Designing a minibinder against a response regulator receiver protein

The target is a response regulator receiver protein from Verrucomicrobiae, or possibly one domain of it.

Target sequence: MMRPRILIVDDEPDIVELVSFNLRAEGYEVVTASNGLDAVTQANSLIPDLIVLDLMLPEMDGLSVCELLHRFPTTARIPIIMLTAWTSELSRLIGLDYGAEDYMTKPFSPRELVLRVKKTLQAHPARPDGNQLN

Starting binder sequence: PLSPEERARYREMKAHFEALMEAIEEYLERDGGDIEEALGDPRLQRALALQSGLVELFSSGRADEITPEMFEQAARSYEEFLSQ

In silico complex, binder last:
Amino acid sequence: MMRPRILIVDDEPDIVELVSFNLRAEGYEVVTASNGLDAVTQANSLIPDLIVLDLMLPEMDGLSVCELLHRFPTTARIPIIMLTAWTSELSRLIGLDYGAEDYMTKPFSPRELVLRVKKTLQAHPARPDGNQLN
Amino acid sequence: PLSPEERARYREMKAHFEALMEAIEEYLERDGGDIEEALGDPRLQRALALQSGLVELFSSGRADEITPEMFEQAARSYEEFLSQ
């Protein structure tokens, strides 16, 4: 049985630990990155099923990470949920301009994040070609 | 809501960001480019860091501190990356 793999990208260890604990409790496999360069590398290597991505990362911001991943065929389909401290006006611009699947403002409810992860994964199922006959 | 000046700064940041992403894509298409090698290049790292600084000013409500010189420096950095 394949567990969905979630990549959590945030440089705040307490956020990473909180989100990881809640997602693992729901049966997800969790991998983590604390900066944007590592996030791009891990996404290309591991091909996670979903990425939770903080906007504010050291060295390489989350918008740059999101756009780079959308330009590679192997990672372009991975849904990304952005975590942002931006106002709702700026968050709307992110949604229009950078193509994130969803976004949540900080501070956020871990329960709400888990529900959005679940909803997003349900909307982006694994490629069904192998199950077409079933 | 954003002021007219803040919206103009956002549009400039976005245009620069798109040019930076196109520069990275161009590099990767050249010599069978490797994303890990590109991201390790100090000229690209400088361009990404400048972009991240712009994003930080917007996220902290300090978009009025963005100057034309910051965009020129950012463009110079990715142009240097591409000129190799």

All structures and outcomes below are computed predictions, plausible but not verified by measurement.

Should a binder carrying Y10V, K14N and F17Y be considered a downgrade from the starting design? Binder Y10 touches target L93 and hydrogen-bonds to D97, K14 also meets target D97, and F17 lies against target L63, S64, E67 and Y98. Yes, it is a predicted downgrade, with no reliable binding position. Valine cannot supply tyrosine's hydrogen bond, which may matter, but the trial does not separate the replacements.

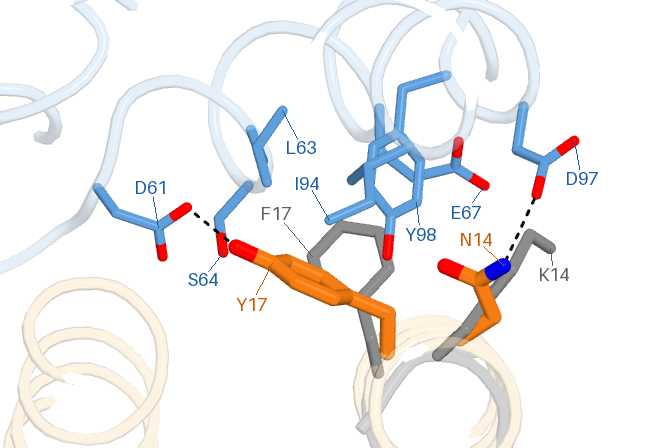
F17Y and K14N near target L63, E67, D97 and Y98, with old side chains gray, new ones orange and target residues blue. Only one of the repeated predictions is pictured each time, with dashes for its possible hydrogen bonds; a bond that most other predictions lack is treated as absent in the text.

How would S52D change the interaction, given that this serine in the binder's third helix hydrogen-bonds to the side chain and backbone of target D61? It is expected to weaken it greatly. No convincing complex emerges, probably because a small hydrogen-bond donor gives way to a negative charge facing another aspartate.

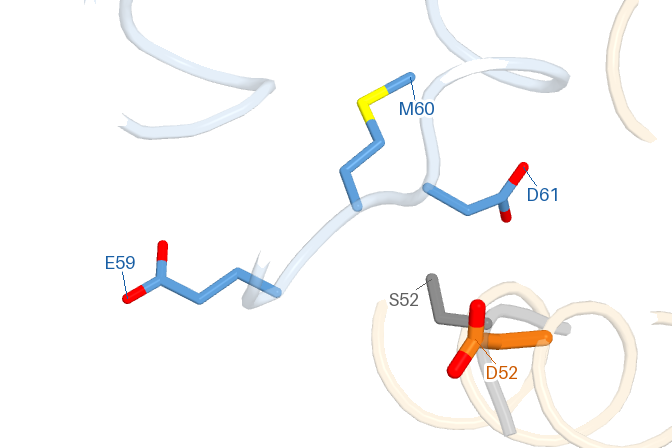
S52D beside target E59, M60 and D61.

Assume M21D is introduced in the binder's first helix, where methionine rests against target E67, L68 and R71. Is binding predicted to drop? Yes, steeply, and the binder's placement becomes uncertain. Aspartate likely fails to cover the target's leucine and brings an unwelcome charge near its glutamate.

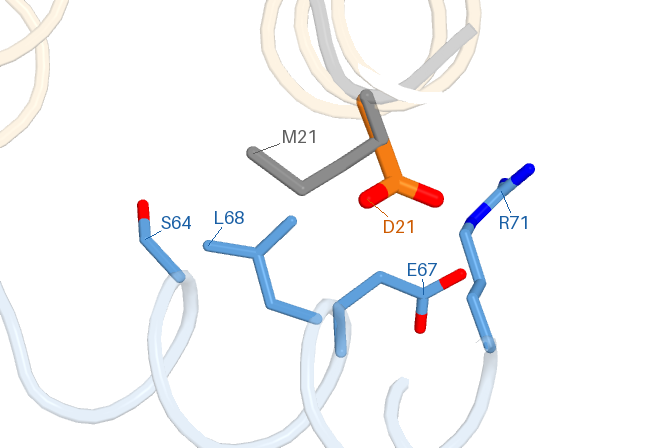
M21D, laid onto the earlier design's pose, with target S64, E67, L68 and R71.

Gain, loss or no change from P1G, L2P and L28M? In the binder's opening loop, P1 has no lasting partner and L2 touches target L90, while L28 in the first helix meets target F72. A predicted gain, so this variant becomes the current lead. Binder P2 and M28 keep those partners, and K14 gains a salt bridge to target D97. That bridge may help, though no single replacement can be credited.

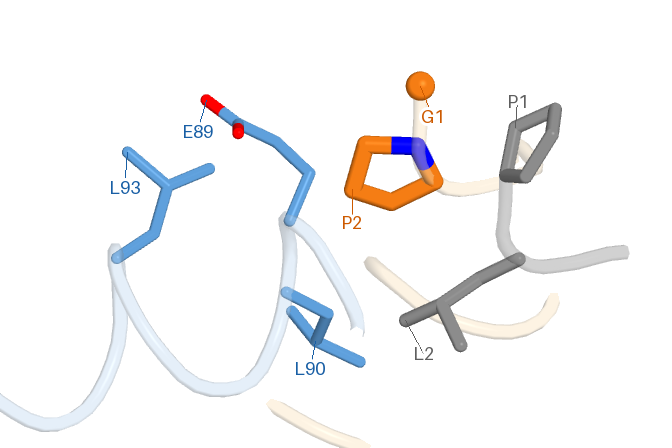
L2P and P1G near target E89, L90 and L93.

Is E56D, which shortens a third-helix glutamate lying against target M56, a downgrade from the current lead? No, it is modelled as essentially a lateral move and is not kept. Aspartate still reaches the target's methionine, suggesting that either length of acidic side chain serves here.

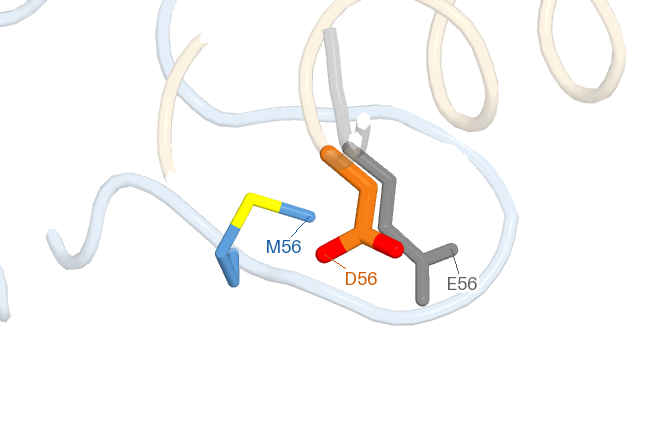
Binder replacement E56D beside target M56.

What would E6H, E25S and E56D do to the interaction? Binder E6 only grazes target L90, E25 forms a salt bridge with target R71, and E56 touches target M56. Together they are predicted to weaken it. H6 has no stable contact, D56 keeps its partner, and S25 scarcely reaches target R71, which pairs with binder E22 instead. Since E56D alone is neutral, the loss of the original bridge is a plausible cause, although E6H may contribute.

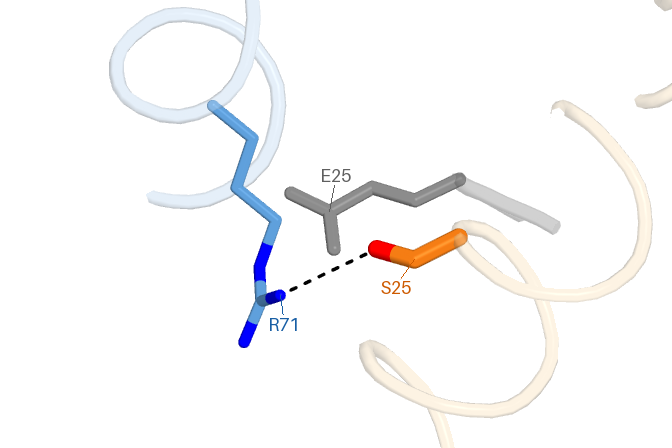
E25S beside target R71.

Suppose L48H, S52R and E56Y enter the third helix, where the old residues contact target M60, D61 and M56, respectively. Is binding predicted to drop? Yes, by a wide margin, and no dependable complex is found. Arginine could complement target D61 in charge but may be too large for serine's place, and histidine makes a greasy contact more polar. The separate effects are unknown.

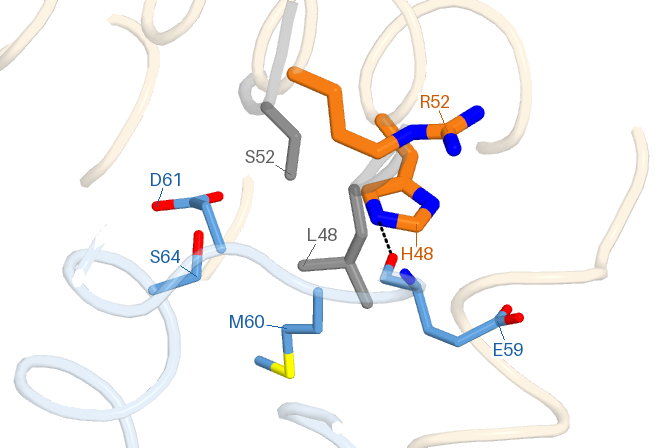
S52R and L48H near target E59, M60, D61 and S64.

Gain, loss or no change from L48V, at the binder leucine that leans on target M60? A predicted loss. Valine still touches the methionine, but its shorter side chain probably covers it less well, and valine is generally less comfortable in a helix.

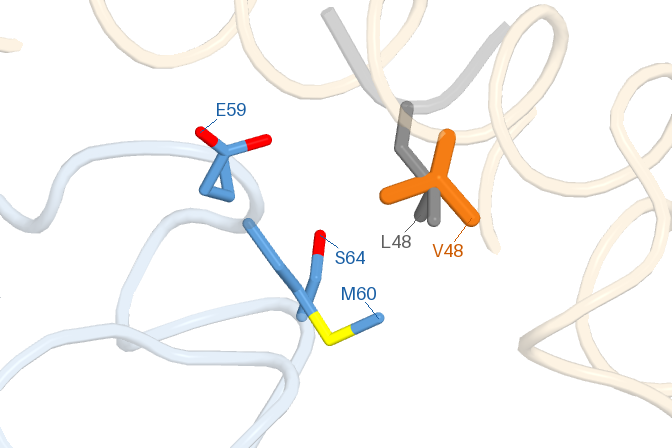
L48V with target E59, M60 and S64.

Should F17Y, E18I and S59A count as a step down from the current lead? Binder F17 sits among target L63, S64, E67 and Y98, E18 brushes target R71, and S59 hydrogen-bonds to target W86. Yes, the prediction is a downgrade. Y17 keeps its neighbours and adds a hydrogen bond to the backbone of target L63, I18 makes no lasting contact, and A59 touches target W86 without hydrogen bonding. The new bond apparently cannot offset the costs, which may include the loss of serine's bonding.

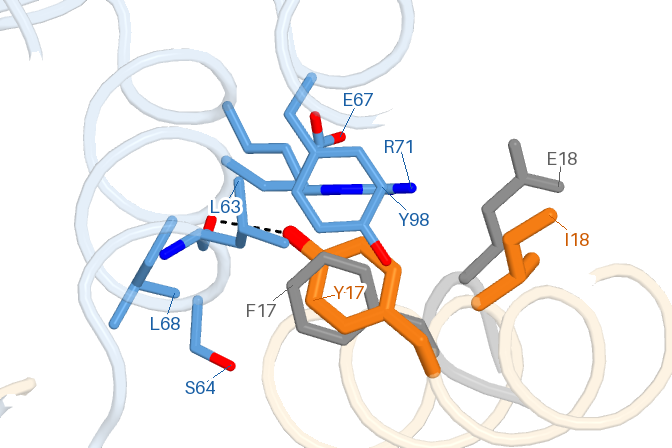
F17Y and E18I near target L63, E67, R71 and Y98.

How would L48F, putting a ring in place of the leucine against target M60, change the interaction? Predicted binding stays about the same, and leucine is retained. Phenylalanine reaches target S64 as well as M60, but binder S52 loses a hydrogen bond to target D61, so the effects may cancel.

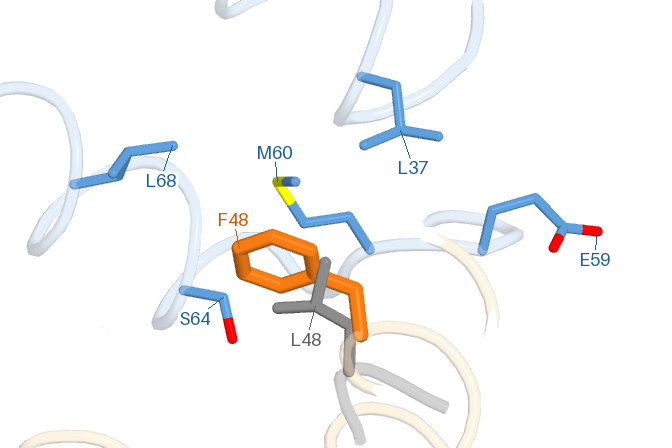
L48F among target L37, M60, S64 and L68.

Assume K14E, L39Q and E56Q are introduced. Binder K14 bridges to target D97, L39 in the second helix nestles against target L37, V40 and L68, and E56 meets target M56. Is binding predicted to fall? Yes, sharply, leaving no trustworthy arrangement to inspect. Reversing the charge opposite an aspartate and putting an amide on a hydrophobic patch are both likely liabilities.

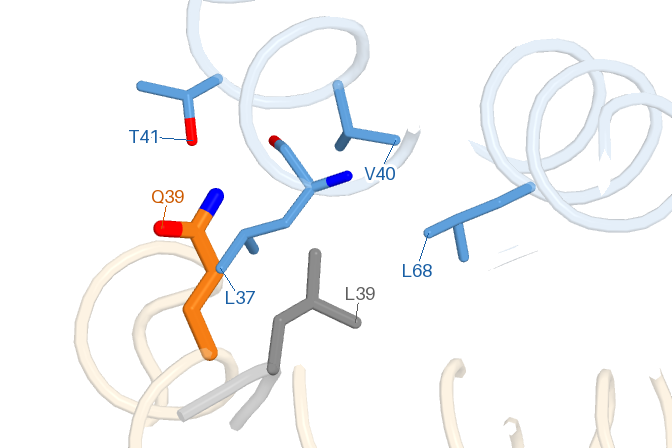
L39Q, laid onto the earlier design's pose, with target L37, V40, T41 and L68.

Gain, loss or no change from L39E, Q51F and S59K? Binder L39 covers that same hydrophobic patch, Q51 skims target D61 and S64, and S59 bonds to target W86. A large predicted loss, with the binding position unresolved. A charge on the patch or a long lysine beside the tryptophan could be responsible, and the added ring cannot be excluded.

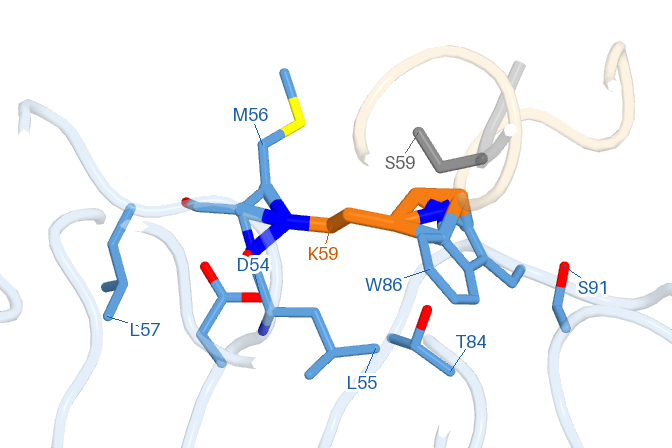
S59K near target L55, M56, L57 and W86.

Would E22F, M28E and Q51N be a downgrade from the current lead? Binder M28 rests on target F72, whereas E22 only brushes target R71 and Q51 lightly meets target D61 and S64. Yes, a severe one in the prediction, with no settled placement. Glutamate is probably a poor partner for the target's aromatic ring, though the trial does not isolate it.

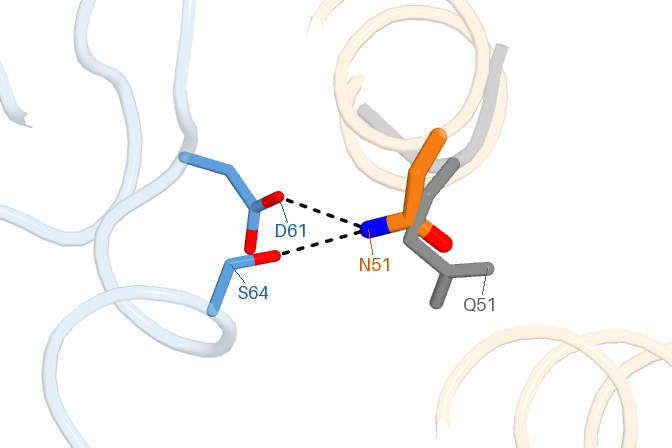
Q51N beside target D61 and S64.

How would F17I change the interaction, removing the first-helix ring that lies against target L63, S64, E67 and Y98? It is predicted to strengthen it greatly, and this variant becomes the current lead. Isoleucine keeps all those partners except target S64, which binder M21 now touches. The backbone of binder G1 gains a hydrogen bond to target E89, and P2 reaches target L93. Meanwhile, binder S52 gives up its hydrogen bonds to target D61, and V55 leaves target L63. The smaller hydrophobic side chain may let the whole binder settle into a better fit.

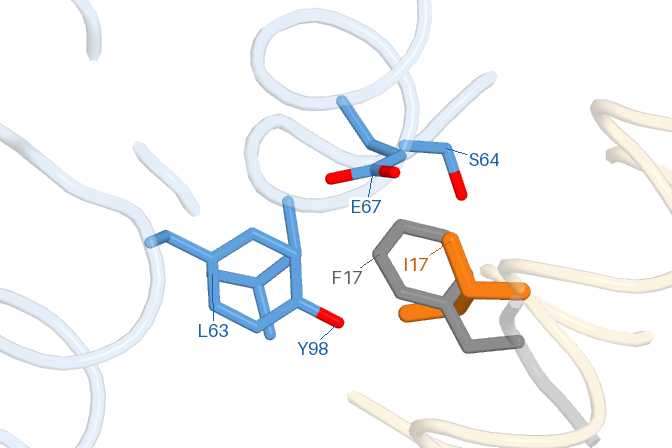
F17I among target L63, S64, E67 and Y98.

Suppose I24Y replaces the first-helix isoleucine touching target L68. Is binding expected to drop? Yes, by a lot. Tyrosine touches target F72 as well as L68, but binder I35 loses its contact with that phenylalanine and G1 loses its bond to target E89. The larger ring seems to displace useful contacts.

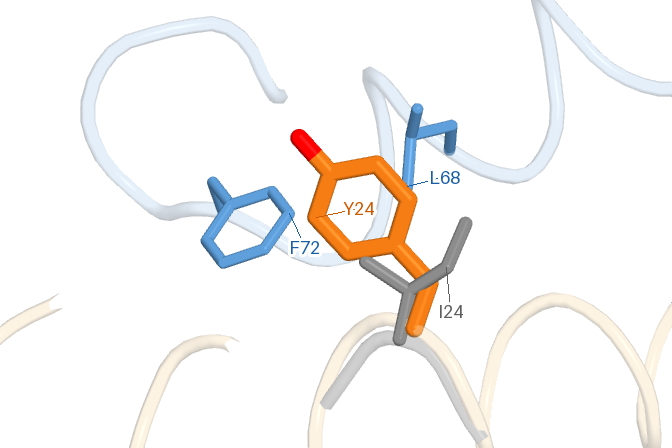
I24Y beside target L68 and F72.

Gain, loss or no change from M21F, where the binder's methionine now spans target S64, E67, L68 and R71? A large computed loss. Phenylalanine keeps these partners and adds target M60, and binder V55 regains target L63. However, binder I24, Q45 and S52 come away from target L68, L37 and D61, respectively. A rigid ring may prop apart surfaces that flexible methionine lets close.

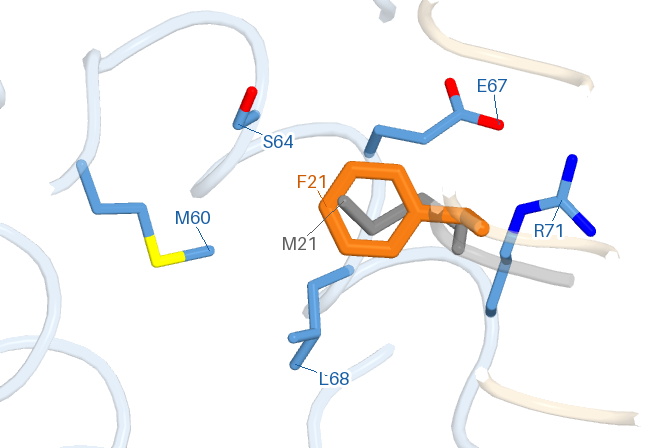
M21F with target M60, S64, E67, L68 and R71.

Is the combination of E36R, Q45H and L48F a downgrade, given that the old binder residues touch target T41, L37 and M60, respectively? Yes, a major predicted downgrade. R36 keeps its partner and F48 adds target S64, while H45 leaves target L37 and only grazes E59. Binder L39 gains target L68, and S52 trades packing against target D61 for a bond to its backbone. These mixed changes do not clearly explain so large a drop.

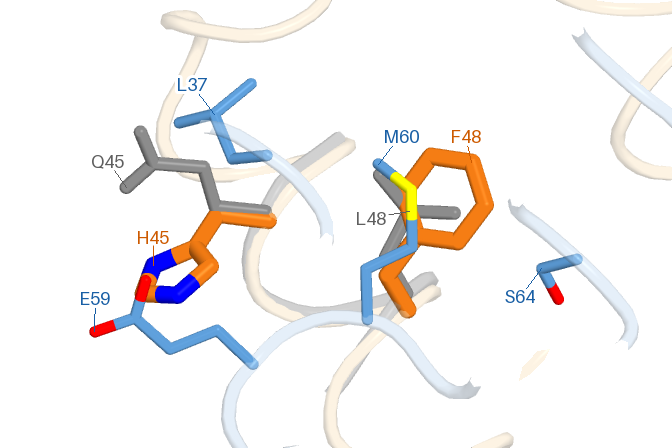
L48F and Q45H near target L37, E59, M60 and S64.

What would P2Y do to the interaction, where the binder's loop proline tucks against target E89, L90 and L93? It is predicted to weaken it. Tyrosine finds no stable contact, suggesting that proline's compact, rigid ring helps hold the loop on the target.

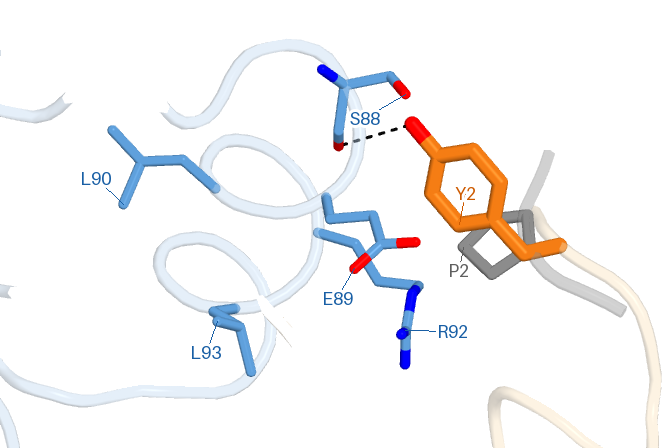
P2Y near target E89, L90 and L93.

The best design overall carries P1G, L2P, F17I and L28M. It is predicted to bind far better than the starting design, with a confidently modelled interface.

Final binder sequence: GPSPEERARYREMKAHIEALMEAIEEYMERDGGDIEEALGDPRLQRALALQSGLVELFSSGRADEITPEMFEQAARSYEEFLSQ

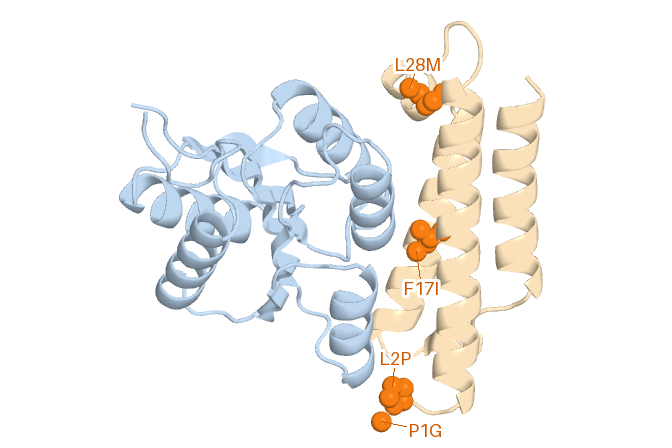
The final complex, with the target pale blue, the binder pale orange and side chains that differ from the start shown as orange spheres.

What, then, does this target want from a binder? The predictions favor moderately sized hydrophobic side chains at the centre: binder I17 against target L63 and Y98, flexible M21 and compact I24 against target L68, and L39 against target L37 and V40. Facing target M60, leucine at binder position 48 does better than valine, and phenylalanine alone offers no advantage. In the opening loop, proline is favored at position 2.

Around that centre, the predictions favor keeping binder Y10 and positive K14 opposite target D97, negative E25 opposite target R71, and small polar S52 and S59 beside target D61 and W86, respectively. Apart from S52, support for these, as for L39, comes from combined replacements. The predictions disfavor acidic residues at binder positions 21 and 52, aromatic rings at 17, 21 and 24, and probably polar groups on the hydrophobic patches. A side chain that touches more of the target can still make a poorer design when other residues lose their fit.